The binder covers a mixed surface on a nuclear transport factor 2 family protein from a Chloroflexota bacterium: strands bearing hydrophobic and aromatic side chains, bordered by helices and polar loops. It is a 66-residue minibinder that meets this surface mainly with two helices.

Target sequence: MGKDIDEIVAMERRLWSSANDPKVYEQVIADGGISVIEPMGVVEKQQAVAMSAKGKPFRDVKITDLVVREFAPDCVVLAYHGQGRHEDQENTYHGTICSTYLKRDGRWQLVATAHQPWKPNGSGGAQKRG

Starting binder: MKIKFKSEKDKRLFEERSRQYDRIEAELKRAKANGDDPEEIKYLENILSLMDMYGAKPGAAFEEVQ

A model of the two together, with the target as the first chain:
Amino acid sequence: MGKDIDEIVAMERRLWSSANDPKVYEQVIADGGISVIEPMGVVEKQQAVAMSAKGKPFRDVKITDLVVREFAPDCVVLAYHGQGRHEDQENTYHGTICSTYLKRDGRWQLVATAHQPWKPNGSGGAQKRG
Amino acid sequence: MKIKFKSEKDKRLFEERSRQYDRIEAELKRAKANGDDPEEIKYLENILSLMDMYGAKPGAAFEEVQ
């Protein structure tokens, strides 16, 4: 399970750092997988794959305050504070993420993820982690 | 790489999200020009950064699909 958690965290980092690569989205997201991305709403797998052609990857990705729940040998939920910066921008994105993975046929697959963008007043909690 | 859509529904949703991006970007520019609440400005910046990750920004996104 420790090795599985490391793999899952690496898959999360790939989504952030390779957001412009449709193959990454195709490989990571399970069939029927959904992303909840306010204000866009629910983004289905095929939409995420199609849109990733214009996606901007994040640089300087940090995952902090990681919480992992192993509900079954094949079901893991993780939640964390994530931050990253697009190469051509100065602002740092901050959000709280919740992602659910299922293991099918020996491969972890993302079945649901959500990003909650912060409305920071100086991002006190996030800055203390960095 | 050009965007490929598997259905007209998916294309319409992408176009709607691109228009949403434009509205939020305009809101951010107005908020900065008016000196609005810094927390609202940062929130709009966070939203646009997340939408940029998902490729919602308008532009050459409507190139032909093979």
């Amino acid at each position: 399970m420790g090795k599985d958690i490391d793999e899952i965290v690496a898959m999360e980092r790939r989504l952030w750092s390779s957001a412009n690569d449709p193959k990454v989205y195709e490989q990571v997201i399970a069939d029927g997988g959904i992303s909840v991305i306010e204000p866009m709403g629910v983004v289905e797998k095929q939409q995420a794959v199609a849109m990733s052609a214009k996606g901007k990857p994040f640089r300087d990705v940090k995952i902090t305050d990681l919480v992992v729940r192993e509900f079954a040998p094949d079901c893991v939920v993780l939640a964390y504070h994530g931050q990253g910066r697009h190469e051509d921008q100065e602002n740092t994105y901050h959000g709280t993420i919740c992602s659910t993975y299922l293991k099918r046929d020996g491969r972890w697959q993302l079945v649901a993820t959500a990003h909650q963008p912060w409305k920071p007043n100086g991002s006190g909690g996030a800055q203390k982690r960095g | 790489m050009k965007i490929k859509f598997k259905s007209e529904k998916d294309k319409r949703l992408f176009e709607e999200r691109s228009r949403q991006y434009d509205r939020i970007e305009a809101e951010l520019k107005r908020a900065k020009a008016n000196g609005d609440d810094p927390e609202e400005i940062k929130y709009l910046e966070n939203i646009l950064s997340l939408m940029d990750m998902y490729g919602a920004k308008p532009g050459a996104a409507f190139e032909e699909v093979q």

Every structure and binding outcome here is computed, not measured. Mutations are always in the binder, and each design is made from, and compared with, the best design so far.

Does the p.Phe14Tyr + p.Glu39Asp variant gain or lose affinity? Phe14, in the binder's first helix, rests on the target's Met51. Glu39, in its second, lies against the target's Pro120 and Asn121.

Prediction: It gains affinity, and both mutations are kept. The old contacts survive, while Tyr14 adds a hydrogen bond to the target's Lys54 and Asp39 adds one to the backbone of its Gly122. Either could explain the gain.

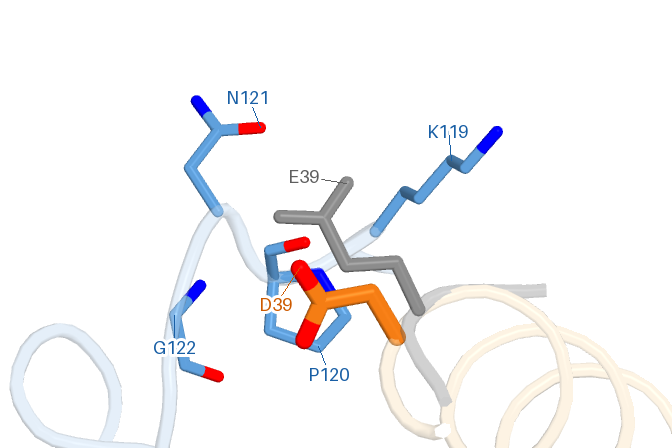
p.Glu39Asp beside target residues Lys119 to Gly122, with the old side chain gray, the new one orange and the target blue. In every panel, a dashed line is a polar contact in that particular model; the text counts only contacts that most of the models share.

Does p.Glu45Gln + p.Met53Val + p.Gly55Tyr make the binder less effective? Glu45 touches the target's Asn91, Met53 nestles against its Trp16, Ala19 and Phe58, and the loop residue Gly55 only grazes the surface.

Prediction: Yes, far less effective, with no reliable bound structure. Branched valine may lack methionine's reach, or tyrosine may crowd the loop, but the effects cannot be separated.

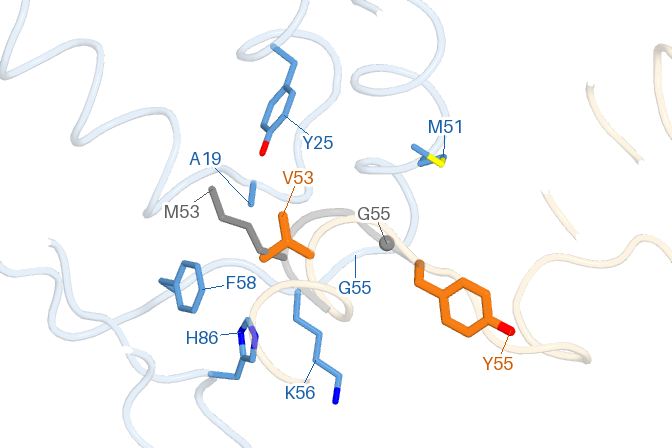
p.Met53Val and p.Gly55Tyr near the target's Ala19, Tyr25, Met51 and Phe58.

Is p.Lys6Arg + p.Ile24Val + p.Asn46Ser likely to make the binder stickier? Lys6 and Ile24 brush the target's Gln46 and Pro39, respectively. Asn46 lies on the target's Tyr93 and hydrogen-bonds to its Asn91 and the backbone of His94 and Trp118.

Prediction: No, likely less sticky. Arg6 and Val24 make no lasting contact, and Ser46 keeps only the contact with Tyr93. Serine is probably too short to reach the polar partners.

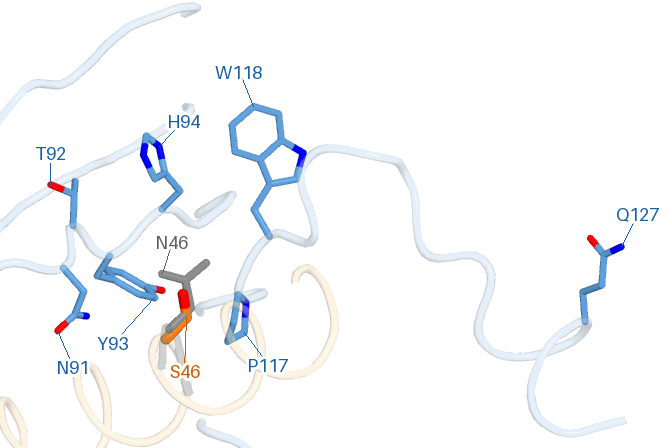
p.Asn46Ser with the target's Asn91, Tyr93, His94 and Trp118.

Does p.Asn46Trp + p.Tyr54Trp raise or lower affinity? Asn46 holds the hydrogen bonds just described, while Tyr54 covers the target's Ser35, Ile37 and Met40.

Prediction: Affinity falls sharply, and the complex cannot be modelled with confidence. Tryptophan's double ring may be too bulky at either site.

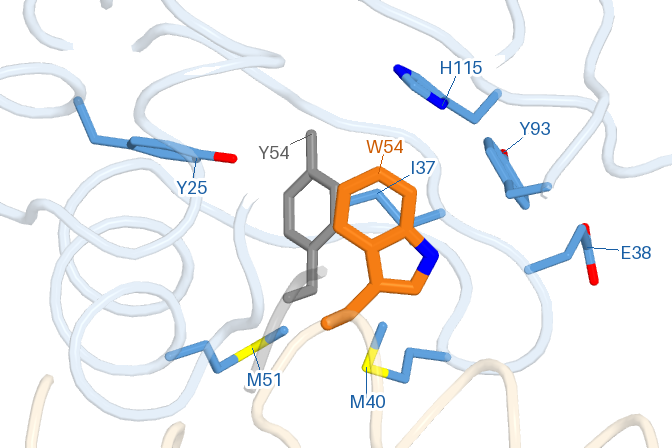
p.Tyr54Trp among the target's Tyr25, Ile37, Met40 and Met51.

Does p.Lys9Arg + p.Arg17Tyr + p.Asn46Asp leave the binder less effective? Lys9 has no regular partner. Arg17 leans on the target's Met40 and hydrogen-bonds to its Gln47 and the backbone of Met40 and Val42. Asn46 still sits on the target's Tyr93.

Prediction: No, more effective, and all three mutations carry forward. Arg9 forms a salt bridge with the target's Glu44. Tyr17 trades hydrogen bonds for contact with the target's Met40, Gln47 and Met51, a methionine-rich patch that plausibly suits a ring. Asp46 keeps the bonds to Asn91 and His94 but loses the one to Trp118. No single mutation can claim the credit.

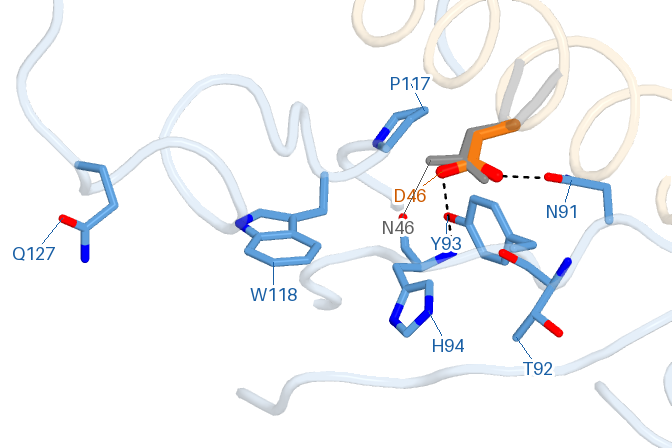
p.Asn46Asp beside the target's Asn91, Tyr93, His94 and Trp118.

Is the binder likely to be stickier with p.Tyr54Phe + p.Pro58Gly? Tyr54 spans the target's Ser35, Ile37 and Met40, and the loop residue Pro58 skims its Lys54.

Prediction: No, likely about the same, so neither mutation is adopted. Phe54 retains only the Ile37 contact, and Gly58 still skims Lys54. The tyrosine hydroxyl seems dispensable, at least in this pairing.

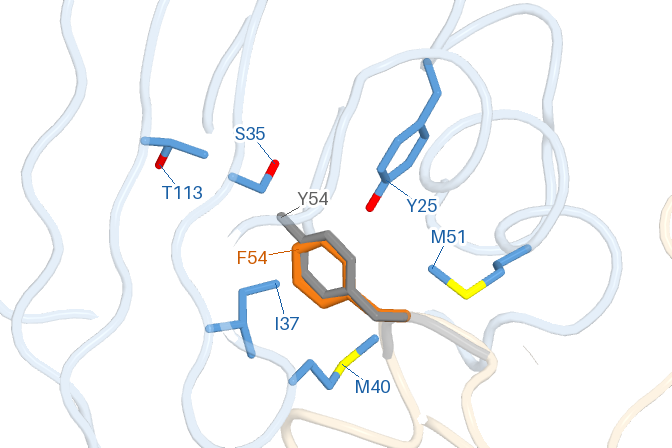
p.Tyr54Phe with the target's Ser35, Ile37 and Met40.

Does the p.Arg9Leu + p.Glu45His + p.Asp46Asn variant gain or lose affinity? Arg9 pairs with the target's Glu44, Glu45 touches its Asn91, and Asp46 bonds to its Asn91 and His94.

Prediction: It loses affinity. His45 still touches Asn91, but Leu9 cannot form the salt bridge, and Asn46 exchanges the Asn91 bond for one to the target's Trp118 backbone. Either lost interaction may contribute.

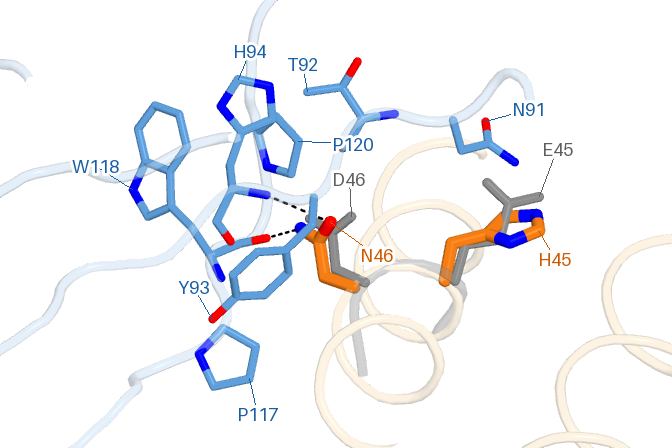
p.Asp46Asn and p.Glu45His near the target's Asn91, Tyr93, His94 and Trp118.

Does p.Tyr43Arg + p.Ile47Val + p.Leu50Gln make binding less effective? Tyr43 lies along the target's Pro117 and Lys119, and Ile47 lightly meets its Glu38, Pro39 and Pro117. Leu50 sits among the target's Ile37, Tyr93, His115 and Pro117.

Prediction: Yes, much less effective, and no dependable binding position emerges. Putting polar glutamine in a largely hydrophobic pocket is a plausible cause, though arginine beside the target's Lys119 could also hurt.

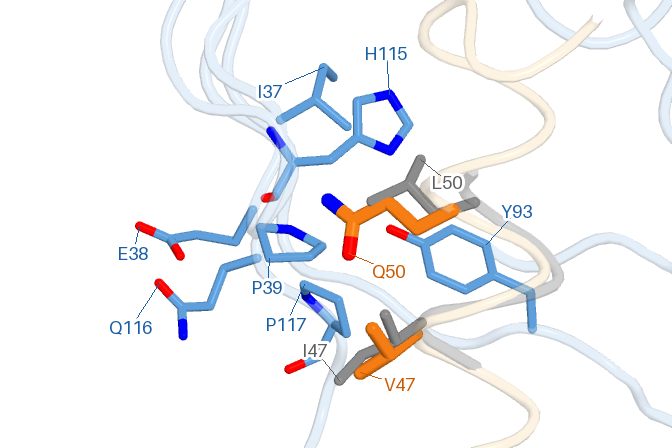
p.Leu50Gln and p.Ile47Val laid onto the earlier design's pose, with the target's Ile37, Pro39, Tyr93, His115 and Pro117.

Is p.Asp39His + p.Gly55Asp likely to make the binder stickier? Asp39 now only brushes the target's Pro120 and Asn121, and Gly55 sits lightly by its Met51, Lys54 and Gly55.

Prediction: No, likely far less sticky. His39 meets the target's Pro120 and Gly122, and Asp55 meets its Lys54, while the binder's Ile3 loses Lys54 and its Tyr17 loses the target's Gln47. These shifts hardly explain so large a drop. Both designs replacing the binder's Gly55 fare badly, so that loop may need glycine's flexibility.

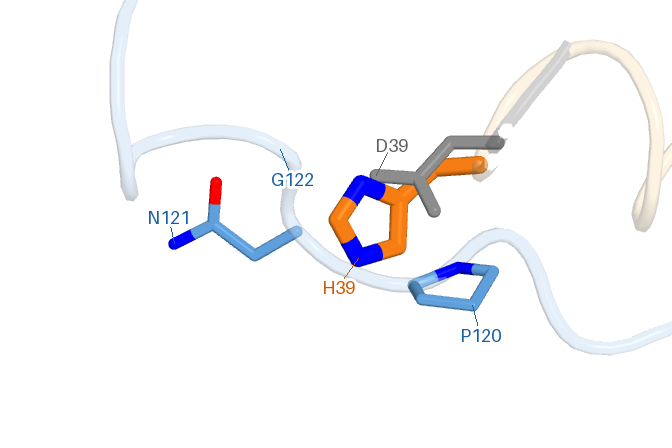
p.Asp39His next to the target's Pro120, Asn121 and Gly122.

Does p.Glu40Leu + p.Met51Arg raise or lower affinity? Glu40 forms a salt bridge with the target's Lys119, and the binder's Met51 rests against the target's Pro39 and Met40.

Prediction: It lowers affinity greatly, leaving no trustworthy model of the complex. Leucine cannot pair with lysine, and arginine brings charge to a nonpolar contact. Either may be responsible.

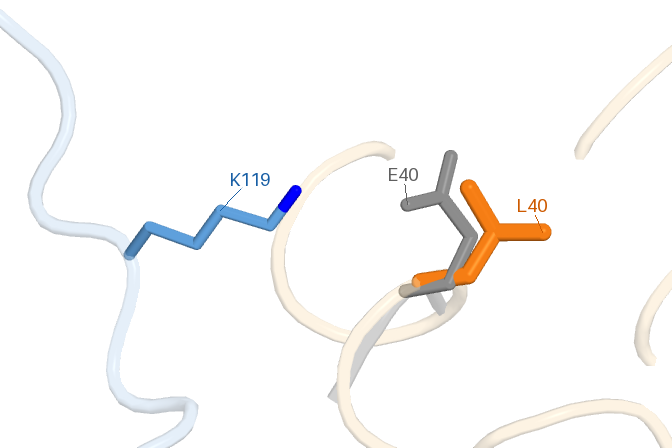
p.Glu40Leu laid onto the earlier design's pose, beside the target's Lys119.

Does p.Glu40Arg + p.Ser49Ala + p.Phe62Tyr render the binder less effective? Glu40 pairs with the target's Lys119, and Phe62 has no consistent contact. Ser49 touches the target's Phe58 and Tyr93, hydrogen-bonds to its Gln89 and Asn91, and bonds through its own backbone to His86.

Prediction: Yes, less effective. Arg40 merely grazes the target's Pro120, Tyr62 stays unengaged, and Ala49 keeps only Phe58 and His86. Losing the serine hydroxyl and the salt bridge may both matter.

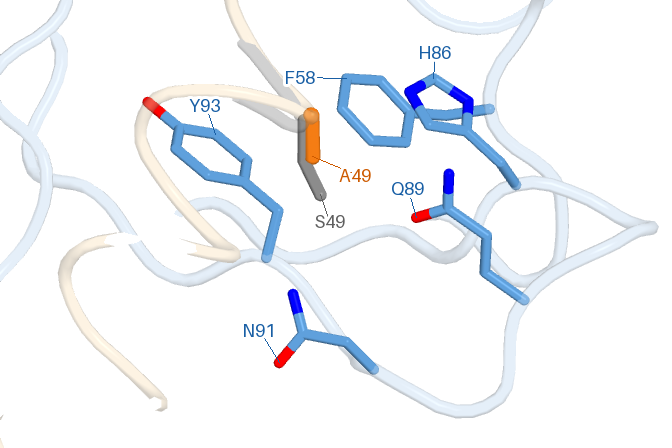
p.Ser49Ala among the target's Phe58, His86, Gln89, Asn91 and Tyr93.

Is p.Leu50Ala + p.Met53Leu likely to give a stickier binder? Leu50 occupies the pocket formed by the target's Ile37, Tyr93, His115 and Pro117, and Met53 touches its Ala19 and Phe58.

Prediction: No, likely much less sticky, with no convincing bound arrangement. Alanine probably leaves the pocket underfilled, and branched leucine may fit poorly where flexible methionine sat.

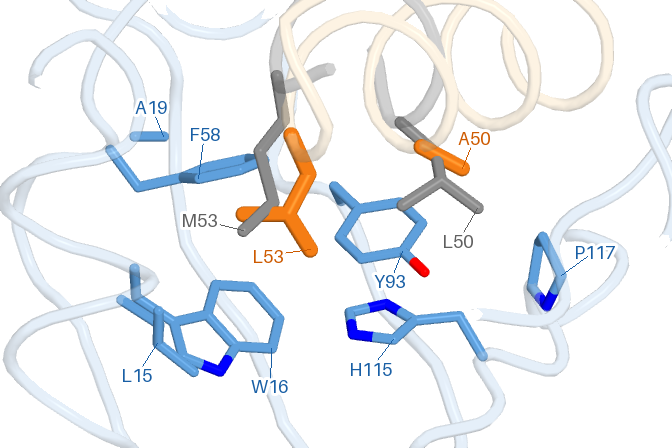
p.Met53Leu and p.Leu50Ala with the target's Ala19, Phe58, Tyr93, His115 and Pro117.

Does the p.Lys42Gln + p.Asp46Ser variant gain or lose affinity? Lys42 touches the target's Pro120 and hydrogen-bonds to its Asn91 and Thr92 backbone. Asp46 bonds to the target's Asn91 and His94 backbone.

Prediction: It loses affinity. Gln42 still touches Pro120 and Ser46 touches the target's Tyr93, but their hydrogen bonds are gone. Both shorter side chains seem to fall short of their partners.

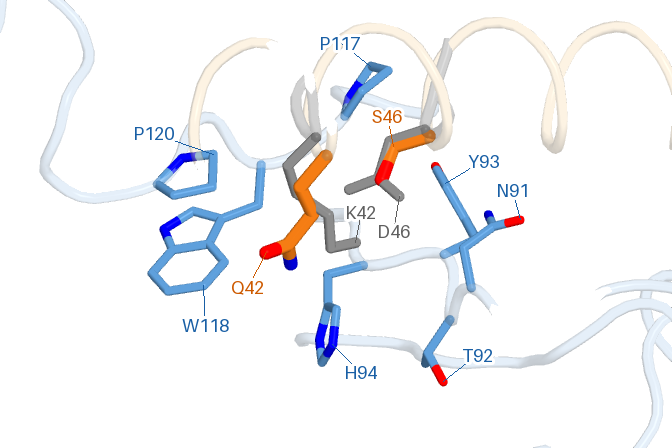
p.Asp46Ser and p.Lys42Gln near target residues Asn91 to His94 and Pro120.

Does p.Lys6Ile + p.Leu50Tyr make the binder less effective? Lys6 now rests on the target's Gln46, and Leu50 fills the pocket by its His115.

Prediction: Yes, far less effective. Ile6 preserves the Gln46 contact. Tyr50 gains a hydrogen bond to the target's Glu38 backbone but loses His115, and the binder's Asp46 and Ser49 each lose a hydrogen bond. The larger ring probably unsettles the second helix.

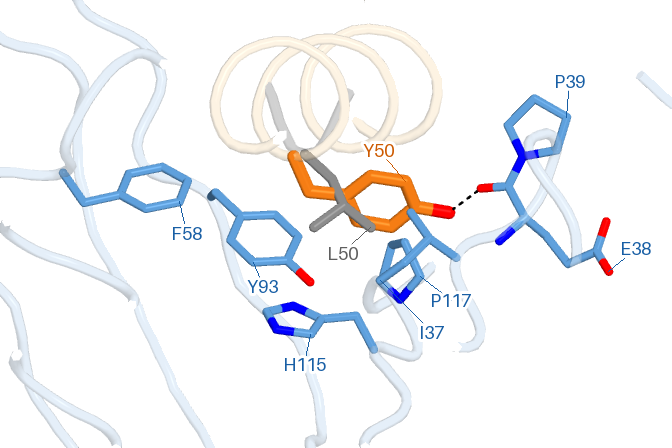
p.Leu50Tyr among the target's Ile37, Glu38, Tyr93, His115 and Pro117.

Is p.Asp46Asn + p.Met53Lys likely to make the binder stickier? Asp46 bonds to the target's Asn91 and His94, and Met53 lies against its Ala19 and Phe58.

Prediction: No, likely less sticky. Asn46 again swaps Asn91 for the target's Trp118. Lys53 touches the target's Trp16 and Phe58 and hydrogen-bonds to its Tyr25 and the backbone of Leu15, Trp16 and Ser18. Those bonds may not repay the cost of burying a charge, although Asn46 could also account for the decline.

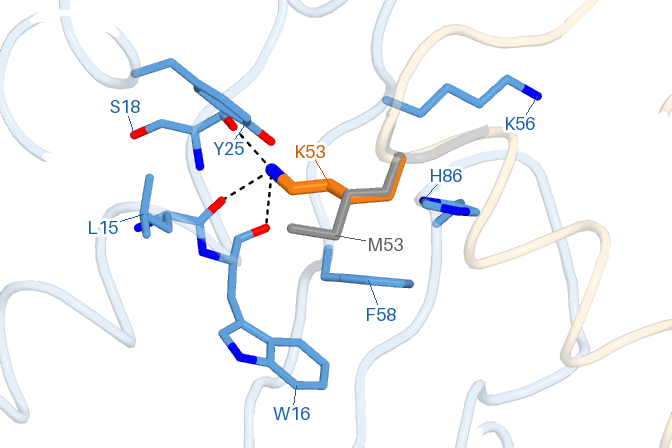
p.Met53Lys with the target's Leu15, Trp16, Ser18, Tyr25 and Phe58.

Does p.Met1Gln + p.Leu28Ala raise or lower affinity? Met1, at the binder's tip, just grazes the target's Ala53. Leu28, in the first helix, has no regular partner.

Prediction: It raises affinity, and both mutations stay. Gln1 hydrogen-bonds to the backbone of the target's Asn20 and Ala53, and through its own backbone to the target's Lys54. Ala28 remains unengaged, and the binder's Glu40 loses its salt bridge. Anchoring the tip is a plausible reason, though an indirect effect of Ala28 is possible.

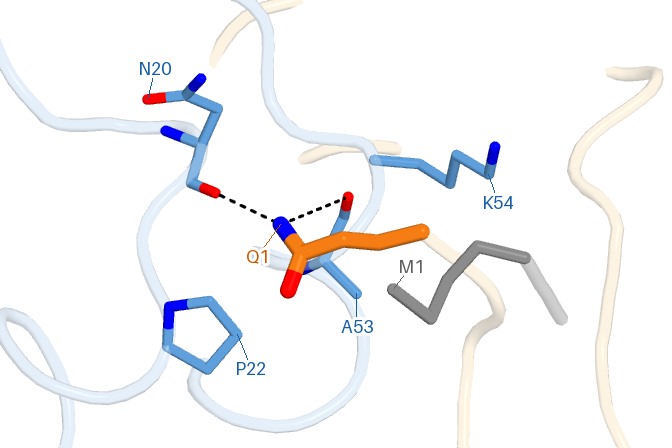
p.Met1Gln beside the target's Asn20, Pro22, Ala53 and Lys54.

That design is the best overall, with a confidently modelled interface and much stronger predicted binding than the start. It carries p.Met1Gln + p.Lys9Arg + p.Phe14Tyr + p.Arg17Tyr + p.Leu28Ala + p.Glu39Asp + p.Asn46Asp.

Final binder: QKIKFKSERDKRLYEEYSRQYDRIEAEAKRAKANGDDPDEIKYLEDILSLMDMYGAKPGAAFEEVQ

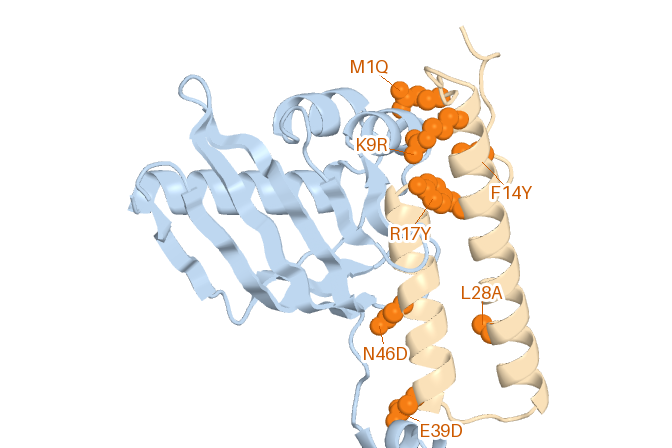
The whole final complex, with the target pale blue, the binder pale orange and side chains that differ from the start as orange spheres.

So what does this target want? Because the mutations came in groups, each preference is an inference. The predictions favor a hydrophobic center on the binder's second helix: Leu50 in the pocket formed by the target's Ile37, Tyr93, His115 and Pro117, flexible Met51 and Met53 beside it, and a single aromatic ring at 54. Around that center they favor Lys42, Asp46 and Ser49 bonding along the target's Asn91 to His94 stretch, and Tyr43 on its Pro117.

Elsewhere in the binder, the predictions favor tyrosines at 14 and 17 over the target's Met51, a polar tip at 1 and glycine at 55. Arg9 and Asp39 arrive with predicted gains, but their contacts, like Glu40's salt bridge, do not persist in the final model. The changes to avoid are shrinking, enlarging or adding polarity to Leu50, putting charge at 51 or 53, branching at 53, using tryptophan at 46 or 54, and shortening the hydrogen-bonding side chains at 42, 46 and 49.